# Fitting a nanobody to a LuxR-type helical surface

How can a binder cover greasy side chains without stranding the charges beside them? This site, on a bacterial HTH luxR-type domain-containing protein, posed that problem with helices that mix aromatic, aliphatic and charged residues. All structures and binding effects here were computed, not measured.

Target: MDDRPAQDGGHGGHPVTEAFDELFQAYEQKIFNLVYRLVGDYEDAADLTSDTFVRALRAYDRFRGDAQPYTWLYRIALNLCKNYFRQQRHRSRVHSFSLDSPVTSEEGEVPREIEDGRAAPQQQVEAKELGGEVQKCLLALRPDFRALILLRDLQGLSYREIGSILGCSEKAVKSRLFRARAQLRDALSPYLSE

Starting nanobody: QVQLVESGGGVVQPGRSLRLSCAASGSSGKLLLAGWYRQAPGKQRELVASIIARDDSTNYADSVKGRFTISRDNSKNTMYLQMNSLKPEDTAVYYCYAMYRYYGSSGTVSSGLYWGQGTQVTVSS

Numbering runs sequentially along each chain, without an antibody scheme. Each step mutated the best nanobody so far, the baseline.

## Step 1: I52→T + S57→D + L113→I

In CDR2, I52 lay against target V54 and R58, and S57 grazed that arginine. In CDR3, L113 rested on target F20. The modeled complex suggested that these mutations tightened binding, and they were kept.

The binder shifted, with T52 barely in contact. D57 made a salt bridge and a backbone hydrogen bond with target R58, while I113 reached both target F20 and F24. Either gain may have helped, but neither was tested alone.

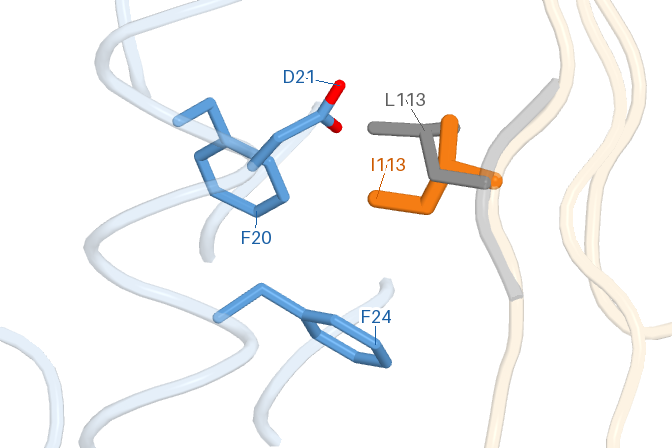
L113→I near target F20, D21 and F24, with the old binder laid onto the new pose (old side chain gray, new orange, target blue). In every panel, a dashed line is a polar contact in that particular model; the text follows the consensus of the predictions, so the two can differ.

## Step 2: N59→I + R101→L

N59 in CDR2 skimmed target R58. R101 in CDR3 paired with target D47 and hydrogen-bonded to the A46 backbone. This variant was predicted to bind far less avidly than the baseline.

No reliable pose emerged. Leucine cannot make arginine's polar bonds, a possible cost, although N59→I may have shared the blame.

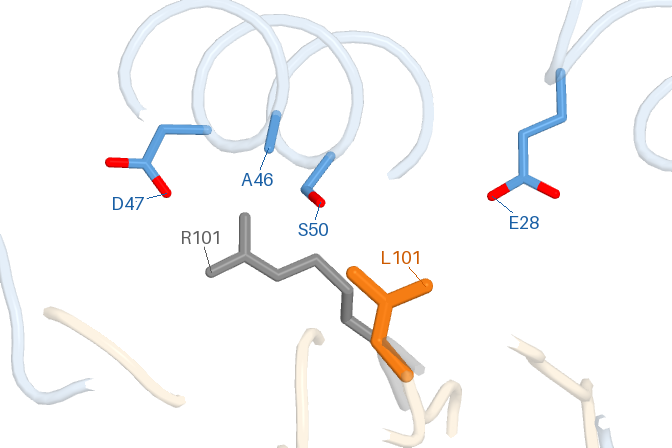
R101→L laid onto the earlier pose, near target E28, A46, D47 and S50.

## Step 3: L33→Q + G107→Y + S111→H + Y114→L

L33 in CDR1 covered target V54, L57 and R58. In CDR3, G107 bonded to target Y42, S111 engaged target R4, F24 and E28, and Y114 met target P5 and Q7. The mutations spared predicted affinity and were not retained.

In a shifted pose, Y107 lost its bond and L114 disengaged. Q33 bonded to the target's V54 backbone and H111 to its E28 and S50, perhaps compensating.

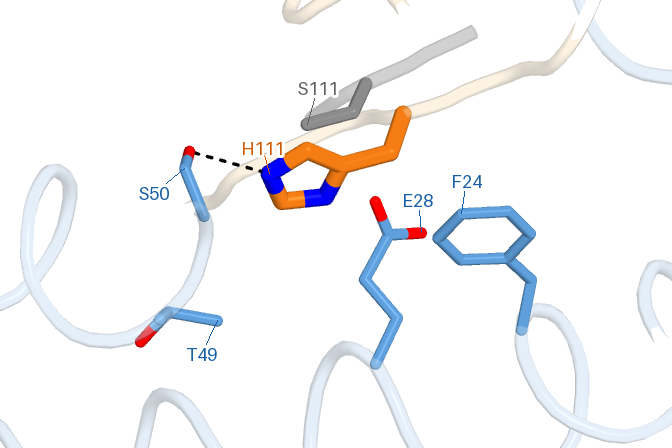
S111→H beside target F24, E28, T49 and S50.

## Step 4: L32→Y + S111→D + G112→D

L32 in CDR1 touched target S50, S111 bonded to target E28, and G112 brushed target R4 and F24. The prediction in short: likely no change, so the baseline stayed.

The binder moved, and Y32 bonded to target D51. D111 bonded to target S50 but sat near the like-charged E28, while D112 had no lasting partner. New bonds may have offset repulsion.

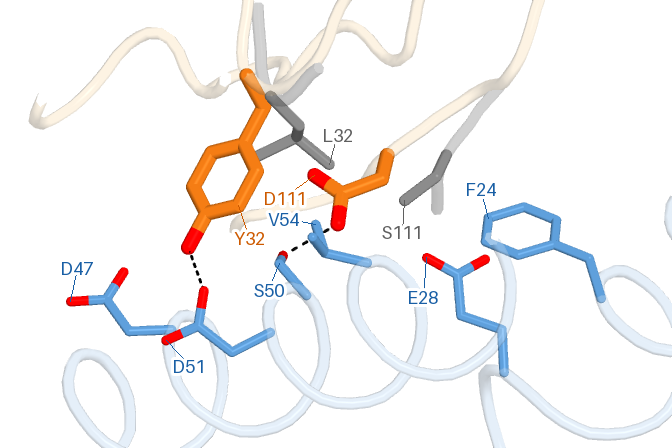
S111→D and L32→Y with target F24, E28, D47, S50, D51 and V54.

## Step 5: L32→Q + I51→F + N59→T + S111→T

L32 leaned on target S50, I51 and N59 grazed target R58, and S111 fitted against target F24. These mutations were expected to weaken the complex.

Q32 and F51 kept similar contacts, and T59 bonded to target R58. T111 lost the packing on target F24 and the side-chain bond to E28, one plausible cause.

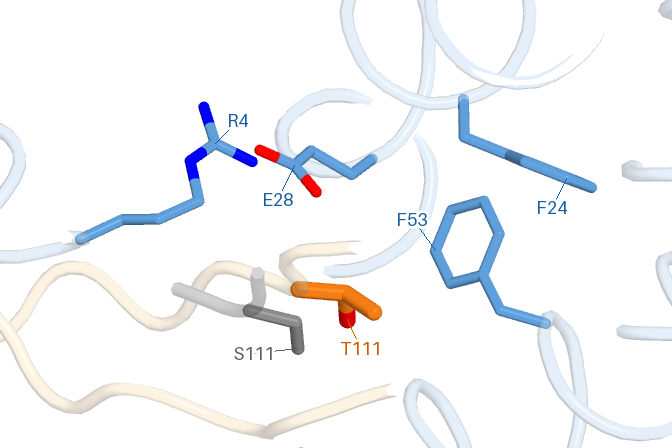
S111→T near target R4, F24, E28 and F53.

## Step 6: R54→K + M99→L + Y103→I + V109→L

R54 in CDR2 paired with target D51. In CDR3, M99 covered target F53, V54 and L57, Y103 skimmed target D3 and E43, and V109 met target Q29, Y42 and A46. Modeling suggested tighter binding, and this became the baseline.

In the adjusted pose, K54 kept its salt bridge and I103 remained peripheral. L99 contacted target F24 and V54, and L109 nestled among target F32, A46 and T49. A better nonpolar fit seemed likely, though no single mutation could be credited.

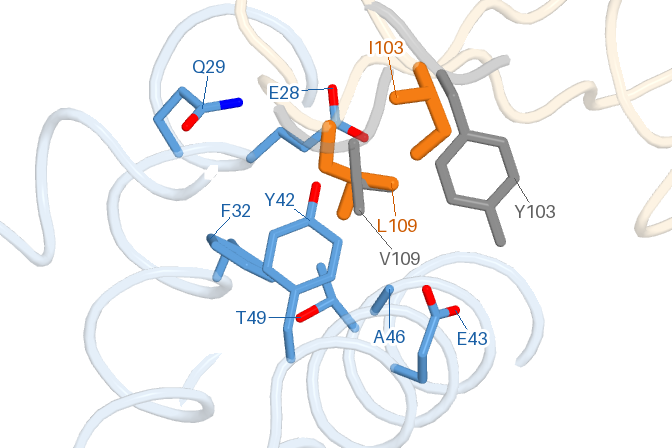
V109→L and Y103→I with target E28, Q29, F32, Y42, A46 and T49.

## Step 7: S106→G + G107→N

In CDR3, S106 brushed target Q122, and G107 made a backbone hydrogen bond to target Y42. The variant was predicted to bind about as well as the baseline, which stood.

N107 preserved that bond and added packing, as a backbone bond needs no particular side chain. G106 disengaged, and binder K54 lost its salt bridge.

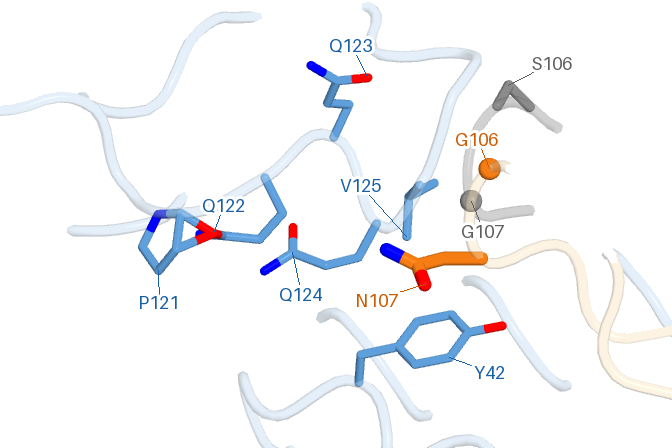
G107→N and S106→G near target Y42 and P121 through V125.

## Step 8: L33→S + G107→W + T108→E

L33 spanned target V54, L57 and R58, G107 held target Y42, and T108 skimmed target Q29 and Y42. The mutations severely compromised predicted affinity.

The pose changed. S33 retained only target V54, W107 traded its bond for packing on target P121 and Q122, and E108 stayed marginal. Reduced coverage and a displaced loop may both have hurt.

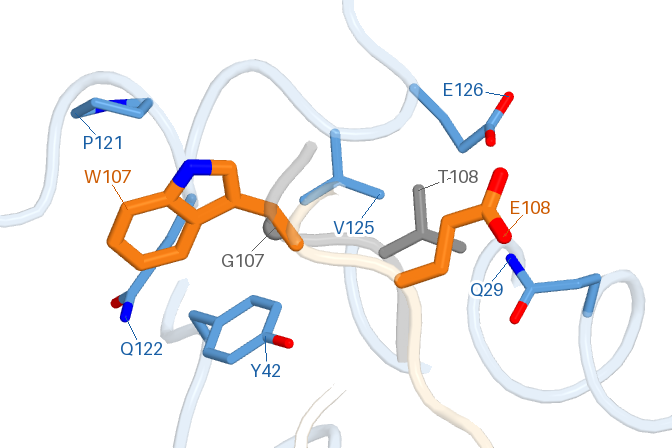
G107→W and T108→E with target Q29, Y42, P121 and Q122.

## Step 9: Y97→W + S106→Y

Y97 in CDR3 rested on target L57, and S106 lightly touched target Q122. In brief, the prediction was worse binding.

W97 still met target L57, and Y106 found no steady partner. The contacts did not explain the decline.

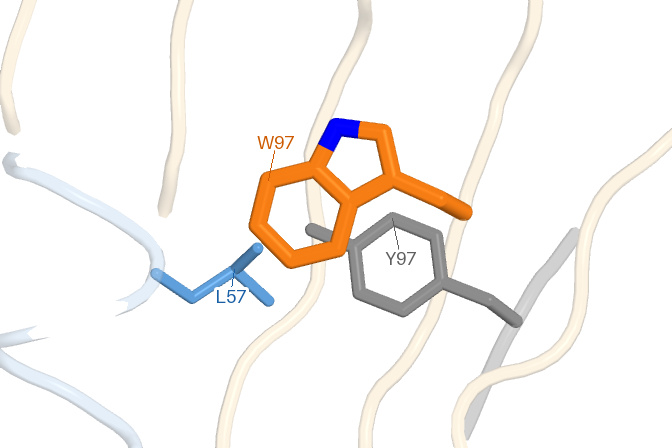
Y97→W beside target L57.

## Step 10: R101→S + S111→K

R101 held target A46 and D47, while S111 engaged target F24 and E28. The pair was expected to leave binding about unchanged, and was not adopted.

The binder resettled, with K111 only grazing target D21. S101 now bonded to target E28, and binder I103 reached target E28 and F32, which perhaps replaced the lost contacts.

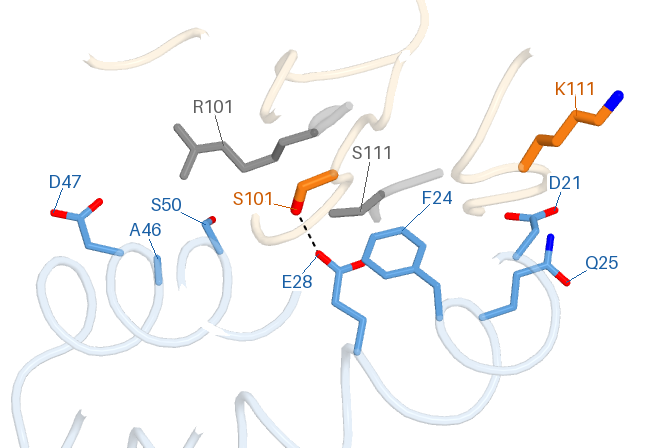
R101→S and S111→K with target D21, F24, E28, A46 and D47.

## Step 11: L32→N + I51→W + N59→Q + S111→F

L32 covered target S50 and V54, I51 and N59 skirted target R58, and S111 bonded to target E28. The model suggested much looser binding.

N32 bonded to target S50 but left V54, W51 stayed marginal, and Q59 lay on target R58. F111 packed broadly without bonding to target E28. Added bulk apparently could not repay those losses.

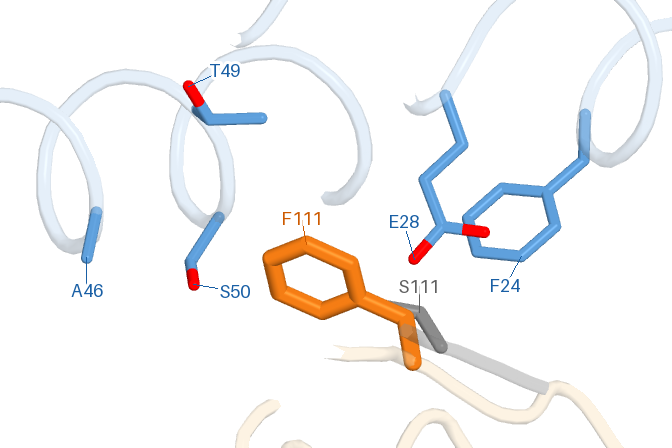
S111→F among target F24, E28, A46, T49 and S50.

## Step 12: D57→E + I113→E

D57 paired with target R58, and I113 sat against target F20 and L57. This variant was predicted to bind less avidly.

E57 preserved the salt bridge in a shifted pose. E113 lost the nonpolar contacts and approached target D21, making lost packing and repulsion the likelier causes.

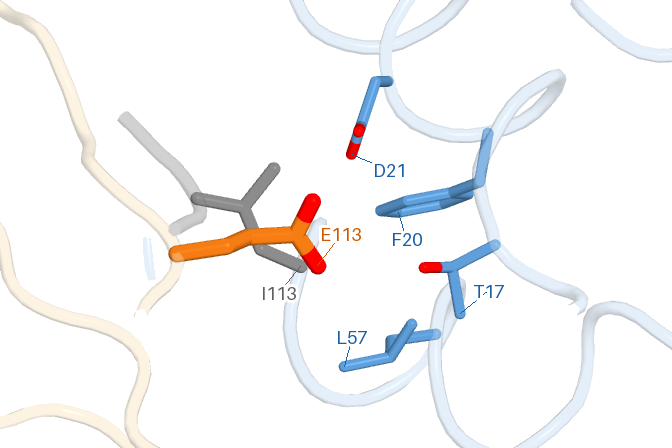
I113→E near target T17, F20, D21 and L57.

## Step 13: R101→A + I113→V

R101 bonded to target A46 and D47, and I113 touched target F20 and L57. Trimming both compromised predicted affinity.

V113 kept its partners as the binder moved, but A101 merely brushed target S50. The arginine's bonds were probably missed, with no substitute bond to target E28 this time.

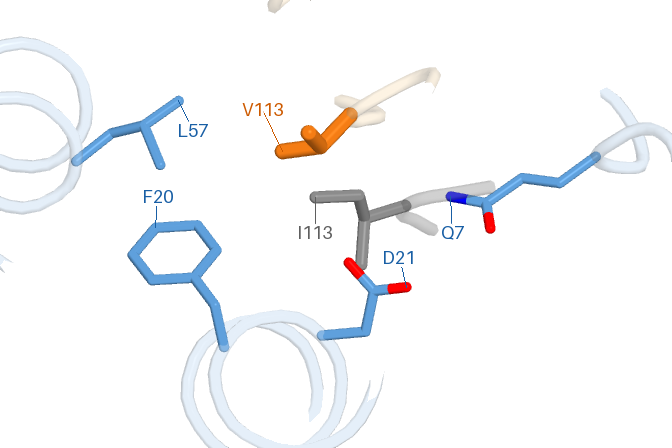
I113→V near target Q7, F20, D21 and L57.

## Step 14: A34→M + G112→S

A34 in CDR1 had no lasting target contact, and G112 grazed target F24. The computed verdict: likely better binding. Both mutations joined the baseline.

Neither new residue steadily touched the target. Binder K30 gained a salt bridge to target D47, while L109 lost its backbone bond to target Q29. The benefit may have been indirect, through loop shape, but the contacts left it unexplained.

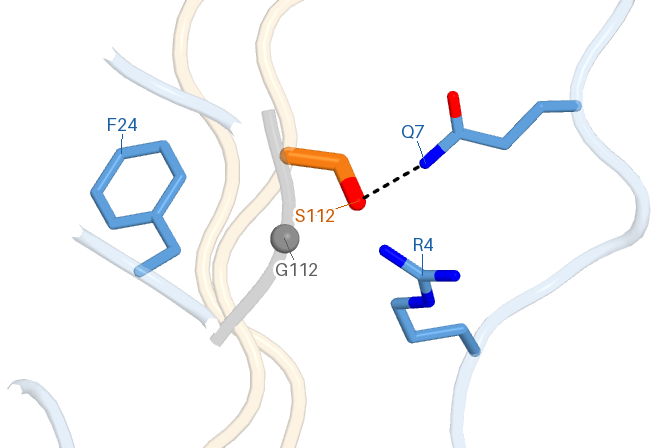
G112→S near target R4, Q7 and F24.

## Step 15: L99→S + Y102→P + G104→T + G107→N

L99 covered target F24, V54 and L57, and G107 bonded to target Y42. Y102 and G104, also in CDR3, had no steady partners. The mutations were expected to weaken the complex greatly.

The binder could not be placed reliably. Losing leucine's packing or constraining the loop were plausible causes, since G107→N had been tolerated in step 7.

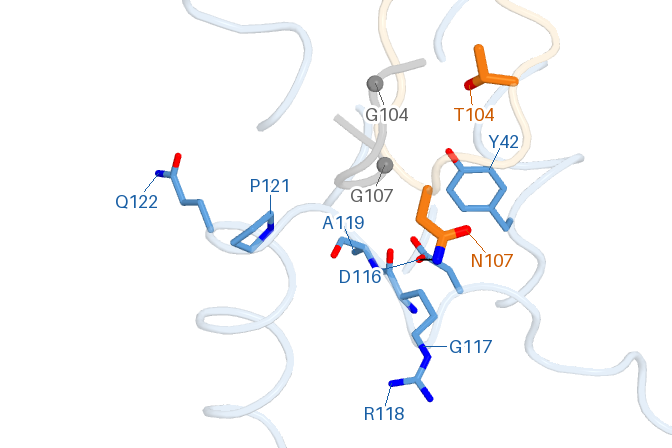
G107→N and G104→T with target Y42, D116, R118, P121 and Q122.

## Step 16: L32→S + I51→W

L32 lay on target S50 and V54, while I51 scarcely reached target R58. Modeling suggested far looser binding.

There was no dependable pose to inspect. Both variants carrying W51 fared badly, hinting at crowding within the nanobody, but both also lost L32.

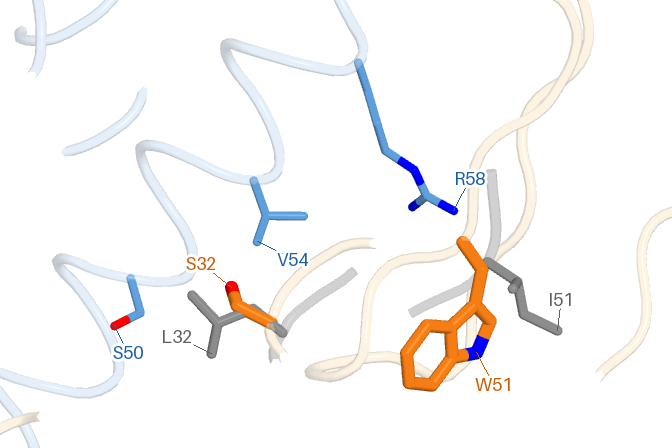
L32→S and I51→W laid onto the earlier pose, near target S50, V54 and R58.

## Step 17: D57→S + G104→S + S112→K

D57 paired with target R58, while G104 and S112 lacked steady contacts. The variant was predicted to bind about as well as the baseline, which was retained.

S57 kept the backbone bond, and S104 and K112 stayed unengaged. The salt bridge therefore looked dispensable here.

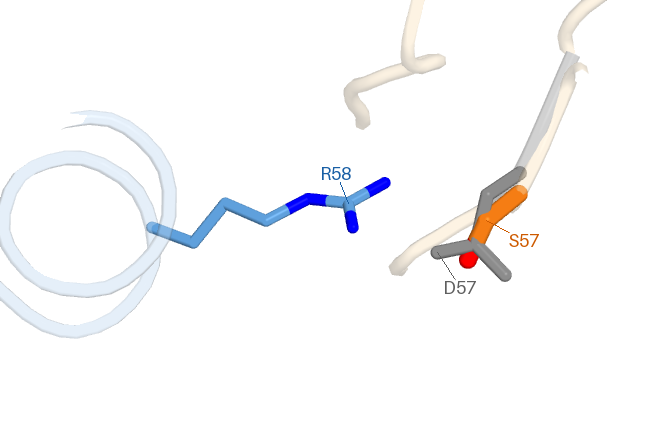
D57→S beside target R58.

## Step 18: R101→Y + S105→F + G107→L + S110→D

Within CDR3, R101 bonded to target A46, D47 and S50, and G107 to target Y42. S110 skimmed target E28, and S105 had no steady partner. The mutations sharply compromised predicted affinity.

No trustworthy pose resulted. Removing a positive charge and adding a negative one near target acids may have contributed.

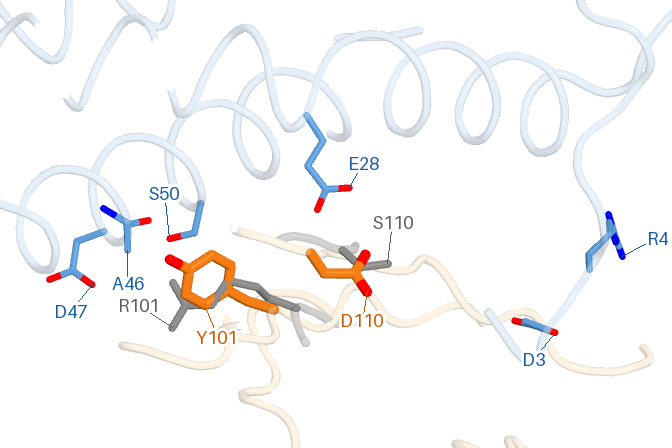
R101→Y and S110→D with target D3, R4, E28, A46, D47 and S50.

## What this target wants

The best design came from step 14 and was predicted to bind far better than the start, in a confidently modeled pose. It carried I52→T + R54→K + S57→D + M99→L + Y103→I + V109→L + L113→I, together with A34→M + G112→S.

Final nanobody: QVQLVESGGGVVQPGRSLRLSCAASGSSGKLLLMGWYRQAPGKQRELVASITAKDDDTNYADSVKGRFTISRDNSKNTMYLQMNSLKPEDTAVYYCYALYRYIGSSGTLSSSIYWGQGTQVTVSS

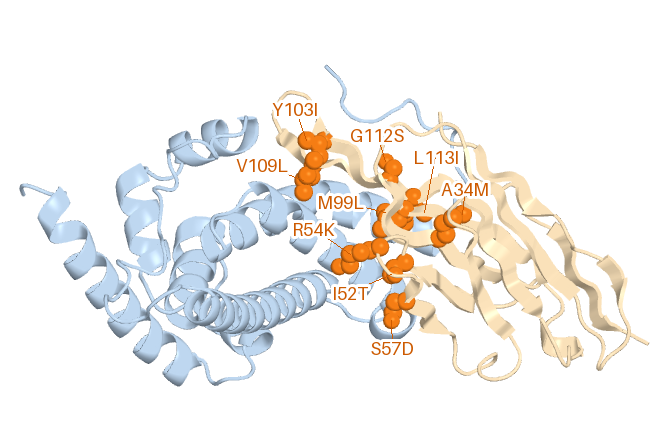
The final complex, target pale blue and binder pale orange, with side chains that differ from the start as orange spheres.

The predictions favored medium-sized aliphatic side chains on the binder: L32 and L33 over target V54, L99 across target F24, V54 and L57, L109 against target F32 and A46, and I113 beside Y97 on target L57.

Around these they favored polar partners: binder K30 and R101 for target D47, S111 for target E28, and backbone bonds from binder positions 57 and 107 to target R58 and Y42. R101 and S111 were replaceable in some combinations, when other contacts formed.

They disfavored variants with an acid at binder position 113, aromatics at 51, serine in place of leucine at 32, 33 or 99, or a hydrophobic residue at 101. Each of those mutations came with others, so these cautions remained inferences.